# Reading a nanobody interface on a DUF4242 protein

The target is a DUF4242 domain-containing protein from Pseudomonadota, possibly one domain of it: MNNYIVTHTFKSKEAKEAFAKAGEGISEEEQIQSMTGENAACQMSWETPGDSLTMFCYWKAKSPDDVNTMLADYNEFFEPHQFELTNEPIKFTA

The starting binder is a nanobody, numbered sequentially along its chain rather than by an antibody scheme: QVQLVESGGGLVQVGGSLRLSCVVSGSNFDVRPVGWYRQAPGKRREMVADINSRGDANYAGSVKGRFTISRDNAKKTSYLQMNNVKPEDTGVYYCRLLTMLNYWGQGTQVTVSS

Predicted starting complex, target first:
Amino acid sequence: MNNYIVTHTFKSKEAKEAFAKAGEGISEEEQIQSMTGENAACQMSWETPGDSLTMFCYWKAKSPDDVNTMLADYNEFFEPHQFELTNEPIKFTA
Amino acid sequence: QVQLVESGGGLVQVGGSLRLSCVVSGSNFDVRPVGWYRQAPGKRREMVADINSRGDANYAGSVKGRFTISRDNAKKTSYLQMNNVKPEDTGVYYCRLLTMLNYWGQGTQVTVSS
């Protein structure tokens, strides 16, 4: 398993709005299950405020292809995802 | 986009058996958990069973030991085998892929009669 910071970029403001509307009613538990697979699992996600089209996610995955497989159902909303291989994260307490 | 079609519902006598099917299209089914839910008149929709991509299944306590969930990835289909059915199993049964998108099928009616 490798660590990736993944940048997800919506194709447009309309795509961002459509994605949000299509996901209305999804519980947090269901969101977690949908992003957790044998070969790739999302660990943390950051949405950006306002009109920004980016999301950032921390993934543990065997490869970028395994993340893309997990995300293939959402391809109509996003540009190709960008991957940065990282070391293990350092967590600082508040 | 994603379409889910449930089938196999109908009338079944108490203690009988019924097998429901859910055929999925427009999704990467092989990596998705599948869930089955039911809704009786006047009640909220409740989880019945789910199965992940590895085949690990979970069941609601009310159906454990009587119902079996399975999947066939080649056919993009999930099955719910209902054995020893009870009157409280009456309701509309829905399948769902667990994704970030809120997709549901139309459901299939199961009616348990004495």

The site is mostly helical. On the target, Phe19, Ala22, Tyr74 and Phe77 form a hydrophobic patch, Glu29, Glu30, Asp73 and Glu76 supply negative charge, and a loop runs from Glu24 to Ile26. Nothing here has been tested at the bench, so all structures and effects on binding are model predictions. Each mutant is compared with the reference, the best design up to that point.

## CDR3 and the edges of the site

What does Asn102Pro do in CDR3? The mutant is far inferior by the score. Binder Asn102 forms a backbone-to-backbone hydrogen bond with target Ala22, bonds to the backbone of Glu24 and rests against Ile26. With proline, no reliable complex emerges, plausibly because it lacks both a backbone NH and a polar side chain.

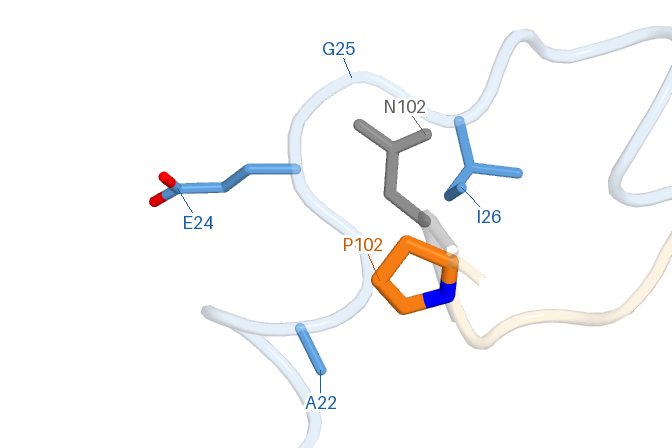
Asn102Pro beside target Ala22, Glu24 and Ile26, with the old side chain gray, the new one orange and target residues blue. Dashes in these pictures mark polar contacts in a single prediction; some don't hold up in repeat predictions, and the text doesn't count them.

How does Arg54Asn fare in CDR2? The score is essentially unchanged, and the reference stays. Binder Arg54 lies against target Glu38, which the shorter asparagine only grazes. That peripheral contact appears to contribute little.

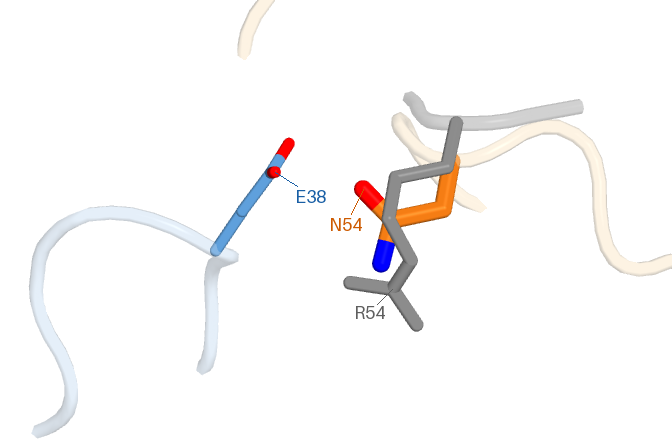
Arg54Asn next to target Glu38.

What follows from Pro33Arg in CDR1? Mutant and reference come out about level, so the substitution is not kept. Proline and arginine both merely brush target Gln33, and the added charge finds no partner here.

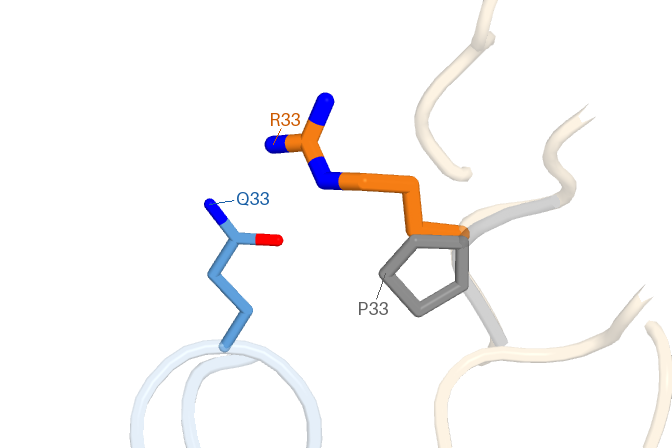
Pro33Arg next to target Gln33.

What about Ser27Asp/Arg54Gln/Asn102Arg, with a substitution in each CDR? By the score, it is greatly inferior. The model cannot place it with confidence. Binder Ser27 hydrogen-bonds to target Asp73, which might repel an aspartate, while arginine may not reproduce the bonds of Asn102 to the target backbone. Binder Arg54's contact with target Glu38 is also at stake, and the three effects cannot be separated.

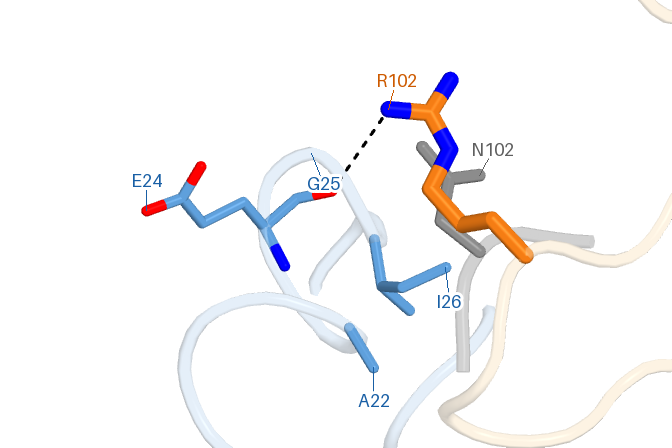
The Asn102Arg substitution beside target Ala22, Glu24 and Ile26.

## CDR3 and the aromatic patch

How does the binder respond to Leu101Ser? It becomes far inferior by the score. Binder Leu101 nestles among target Phe19, Ala22, Tyr74 and Phe77, whereas the serine mutant has no dependable binding mode. A small polar side chain probably leaves this oily surface poorly covered.

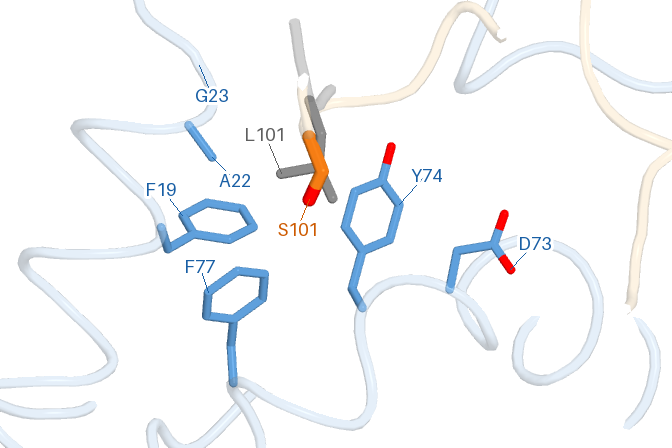
Leu101Ser among target Phe19, Ala22, Tyr74 and Phe77.

And Thr99Leu, two residues earlier? This mutant is inferior by the score. Binder Thr99 touches target Tyr74, and leucine keeps that contact while also reaching Asp73. Extra contact need not help: a nonpolar group beside a carboxylate may shield it from water without offering a bond in return.

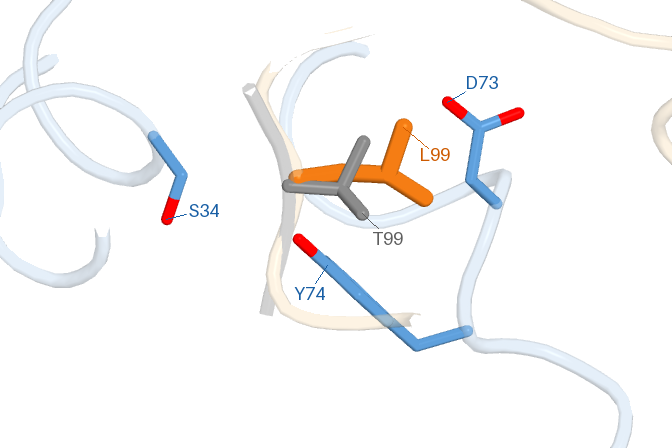
Thr99Leu near target Ser34, Asp73 and Tyr74.

What comes of Pro33Arg/Ser53Asn/Tyr103Arg? It is superior by the score, and all three substitutions enter the reference. Where binder Tyr103 has no stable contact, Arg103 forms a salt bridge with target Glu76. Binder Arg33 now hydrogen-bonds to target Gln33, while position 53 makes no lasting contact before or after. Since Pro33Arg alone is neutral, the salt bridge is an appealing explanation, but its effect is not isolated.

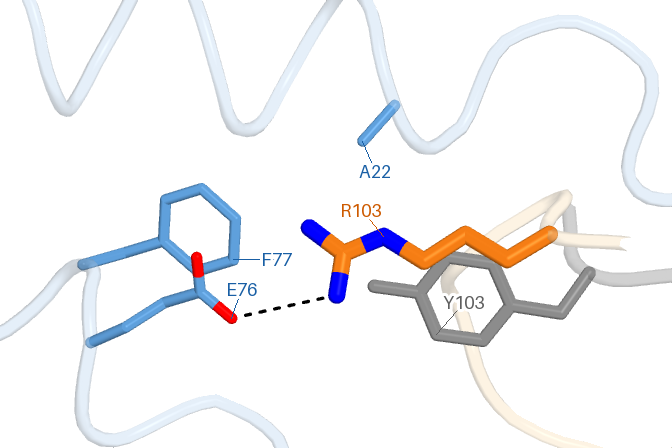
The Tyr103Arg substitution near target Glu76 and Phe77.

Where does Leu101Phe/Arg103Lys leave the design? The score marks it as far inferior. No trustworthy complex replaces the one in which binder Leu101 meets target Phe19, Tyr74 and Phe77 and binder Arg103 pairs with target Glu76. A rigid ring may fit the patch badly, or lysine may keep the charge without arginine's bonding geometry.

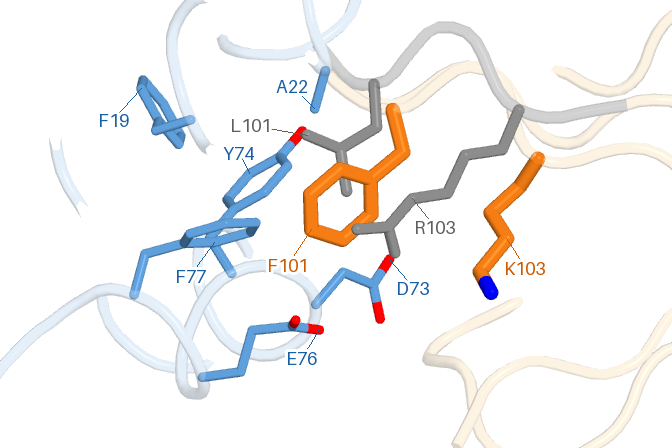
Leu101Phe and Arg103Lys with target Phe19, Tyr74, Glu76 and Phe77.

What is the effect of Ser27Met/Thr99Ala/Leu101Gly? This combination is also far inferior by the score. Its position on the target is uncertain. It removes the binder hydroxyl that bonds to target Asp73, trims a side chain touching Tyr74, and deletes the leucine on the aromatic patch. Given Leu101Ser, that deletion could suffice, though the other substitutions may contribute.

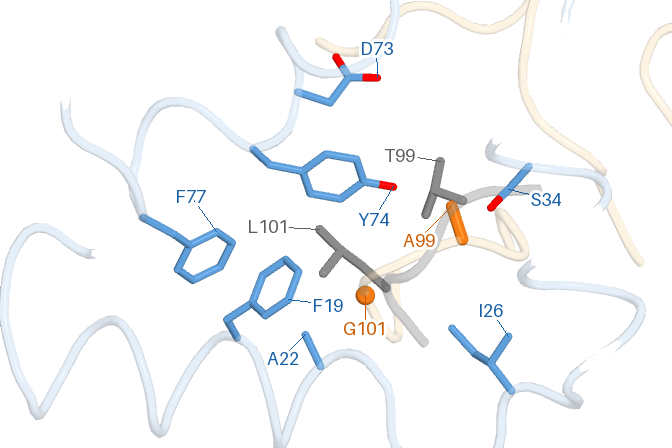
Leu101Gly and Thr99Ala near target Phe19, Tyr74 and Phe77.

## CDR1 and CDR3 across the site

What happens with Arg32Gly/Leu101Ile? The mutant is superior by the score and becomes the reference. Binder Ile101 keeps the contacts with target Phe19, Tyr74 and Phe77 and recovers one with Ala22. Glycine, meanwhile, gives up binder Arg32's salt bridge to target Asp73 and its hydrogen bonds to the backbones of Ser34 and Met70.

The surroundings adjust. Binder Ser27 takes over from Asn28 in bonding to the backbone of target Thr69, and adds a bond from its own backbone to target Asp73, against which binder Asn28 now rests. The salt bridge from binder Arg96 to target Glu30 disappears. A better overall fit may outweigh the lost charge pairs, but neither substitution can be credited alone.

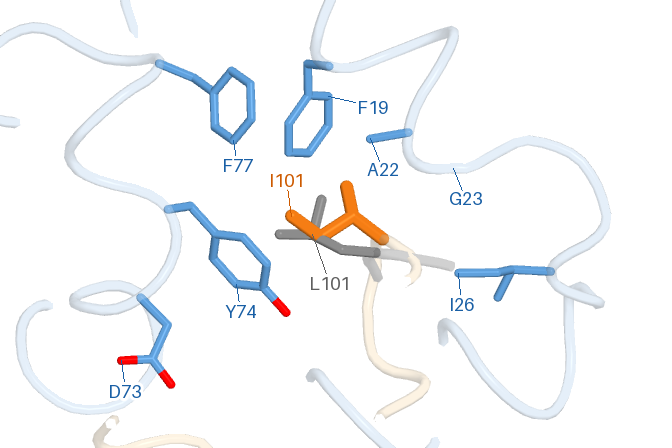
The Leu101Ile substitution among target Phe19, Ala22, Tyr74 and Phe77.

How does Ile101Ala compare? By the score, it is inferior by a wide margin. Binder Ile101 spans target Phe19, Ala22, Tyr74 and Phe77, and with alanine the model finds no convincing arrangement. Together with the serine result, this suggests that the position needs bulk as well as nonpolar character.

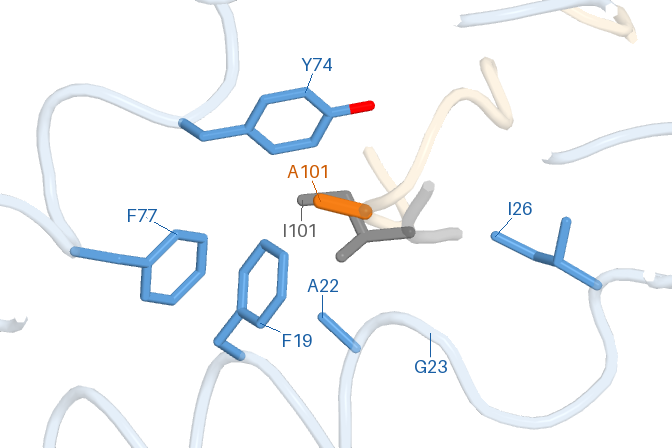
Ile101Ala among target Phe19, Ala22, Tyr74 and Phe77.

What does Met100Phe/Arg103Tyr bring? The result is far inferior by the score. In the reference, binder Met100 lies against target Gln31, Met35 and Tyr74, with a backbone hydrogen bond to Tyr74. Binder Arg103 pairs with target Glu76 and bonds to the backbone of Asp73. The mutant cannot be placed reliably, perhaps because a ring cannot bend as methionine does, perhaps also because the charge is gone.

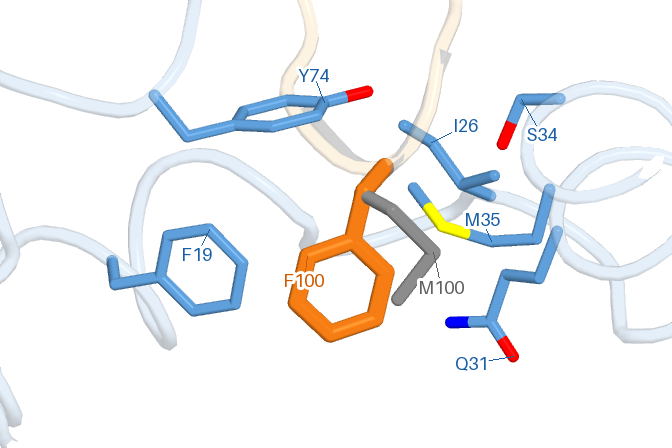
Met100Phe laid onto the reference pose, near target Gln31, Met35 and Tyr74.

And if the combination is Gly32Phe/Asp56Thr/Arg103Tyr? Again the score finds the mutant far inferior. Binder Tyr103 still bonds to the backbone of target Asp73 but loses the salt bridge to Glu76. Binder Phe32 reaches target Ser34, and position 56 has no persistent contact either way.

Binder Ser27 and Asn28 largely revert to their earlier bonding pattern, while binder Arg33 gains a bond to target Gln33 and binder Leu98 touches target Glu30. The lost charge pair, the rearranged CDR1 or both could be responsible.

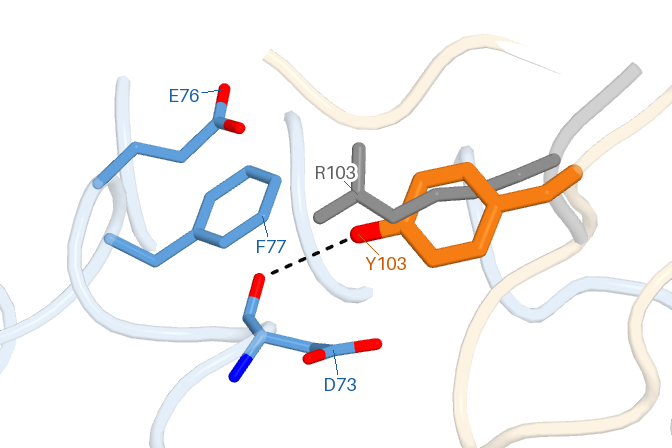
The Arg103Tyr substitution near target Asp73, Glu76 and Phe77.

What of Arg33Pro/Ile101Leu, which restores two starting residues? It proves far inferior by the score. Binder Arg33 by now has a salt bridge to target Glu30, which proline cannot make, and leucine changes the shape presented to the aromatic patch. No secure complex is predicted, although both residues are tolerated in the starting design. Their effect seems to depend on the substitutions made since, possibly Gly32.

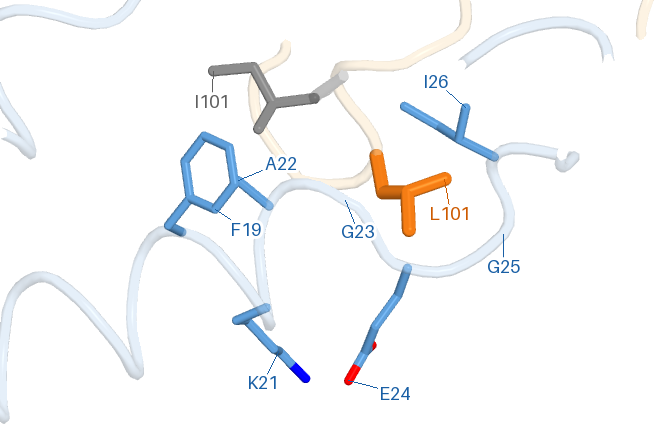
Ile101Leu laid onto the reference pose, near target Phe19, Ala22 and Ile26.

## CDR1 and its neighbors

What does Val31Leu do in CDR1? It is far superior by the score and is carried forward. Binder Val31 touches target Ser34, while the longer leucine also reaches Met70, a suitable nonpolar partner. Binder Leu98 gains contact with target Ile26 and Glu30, although binder Asn28 loses a hydrogen bond to target Tyr74. The gain belongs to this single substitution and probably reflects snugger packing across both loops.

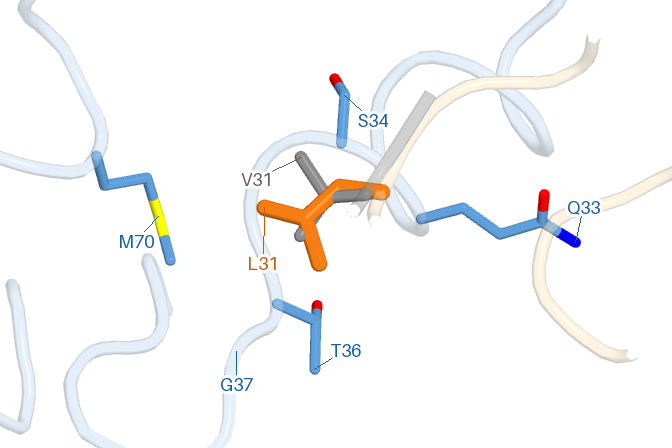
Val31Leu near target Ser34 and Met70.

How does Ser27Ala/Asn52Ile turn out? The score rates it inferior. Binder Ala27 retains the backbone bond to target Asp73 but loses serine's other bond to Asp73 and the one to the backbone of Thr69. Binder positions 52 and 53 lose touch with target Gln33, while binder Met100 gains contact with target Phe19. The missing hydroxyl is the likelier cause, since Asn52 makes only a glancing contact, but it is not tested alone.

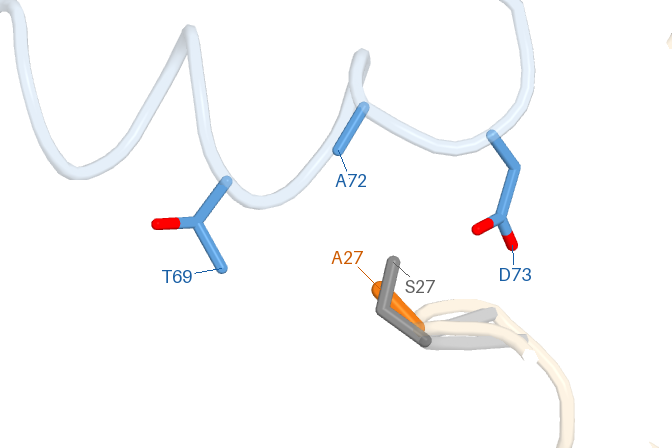
The Ser27Ala substitution near target Thr69, Ala72 and Asp73.

What results from Leu31Met/Arg33Tyr? This pair is greatly inferior by the score. Binder Leu31 sits against target Ser34 and Met70, and binder Arg33 now forms salt bridges with both Glu29 and Glu30 of the target. The mutant has no well-defined placement. Tyrosine cannot supply the charge, and methionine may fit less well than branched leucine.

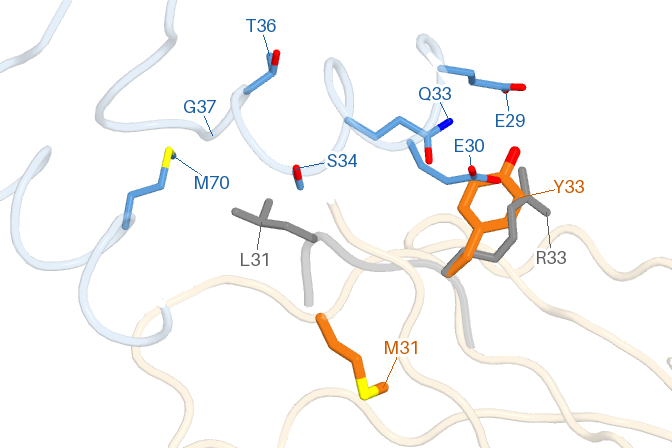
Leu31Met and Arg33Tyr laid onto the reference pose, near target Glu29, Glu30, Ser34 and Met70.

How do the three aromatics of Arg33Tyr/Leu98Phe/Thr99Tyr fare? By the score, the mutant is far inferior. Besides losing the charge at binder position 33, it enlarges Leu98, which lies on target Ile26 and Glu30, and binder Thr99, which touches target Ser34 and hydrogen-bonds to Tyr74. The model settles on no credible complex. Crowding is plausible, though the lost salt bridges might be enough.

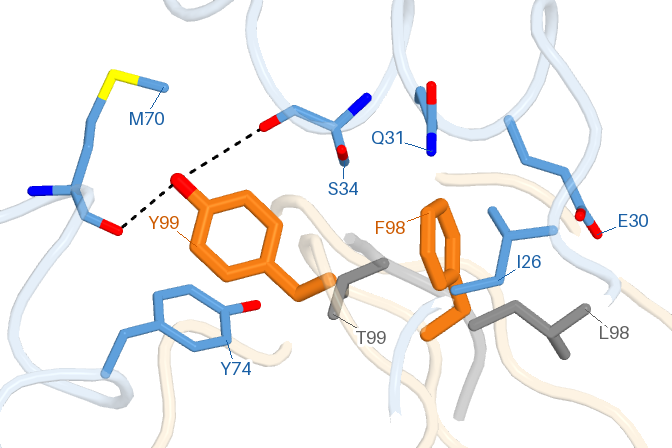
Thr99Tyr and Leu98Phe near target Ile26, Glu30, Ser34 and Tyr74.

## What this target wants

The best design carries Val31Leu/Arg32Gly/Pro33Arg/Ser53Asn/Leu101Ile/Tyr103Arg. It is far superior to the start by the score, and its interface is predicted with confidence.

Its sequence is: QVQLVESGGGLVQVGGSLRLSCVVSGSNFDLGRVGWYRQAPGKRREMVADINNRGDANYAGSVKGRFTISRDNAKKTSYLQMNNVKPEDTGVYYCRLLTMINRWGQGTQVTVSS

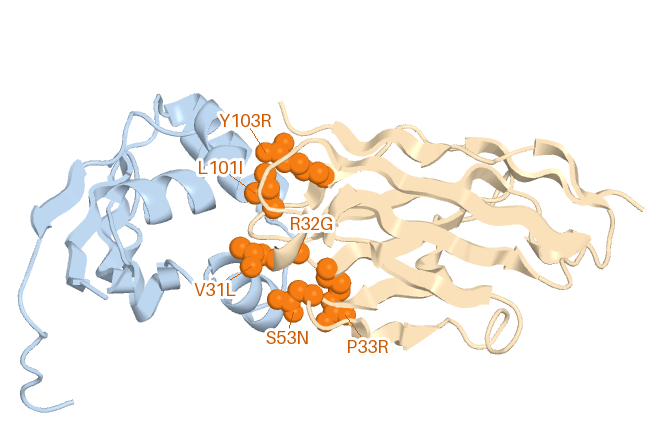
The whole final complex, with the target pale blue, the binder pale orange and side chains that differ from the start as orange spheres.

The predictions favor a branched nonpolar side chain at binder position 101, with isoleucine covering target Phe19, Ala22, Tyr74 and Phe77, and flexible Met100 beside it. They favor leucine at binder position 31, reaching target Met70, with Leu98 against target Ile26 and Glu30.

Around this core, they favor modest polar residues: binder Ser27 and Asn28 at target Asp73, binder Thr99 at target Tyr74, and binder Asn102 along the target backbone at Ala22 and Glu24. Arginines at binder positions 33 and 103 suit target Glu29, Glu30 and Glu76, although their benefit is seen only in combinations. Glycine serves at binder position 32, and CDR2 appears to matter less.

The predictions argue against small residues at binder position 101, proline at 102 and leucine at 99. With less certainty about individual substitutions, they also disfavor removing the Ser27 hydroxyl, replacing Arg33 or Arg103, and crowding aromatic rings into binder positions 98 to 101.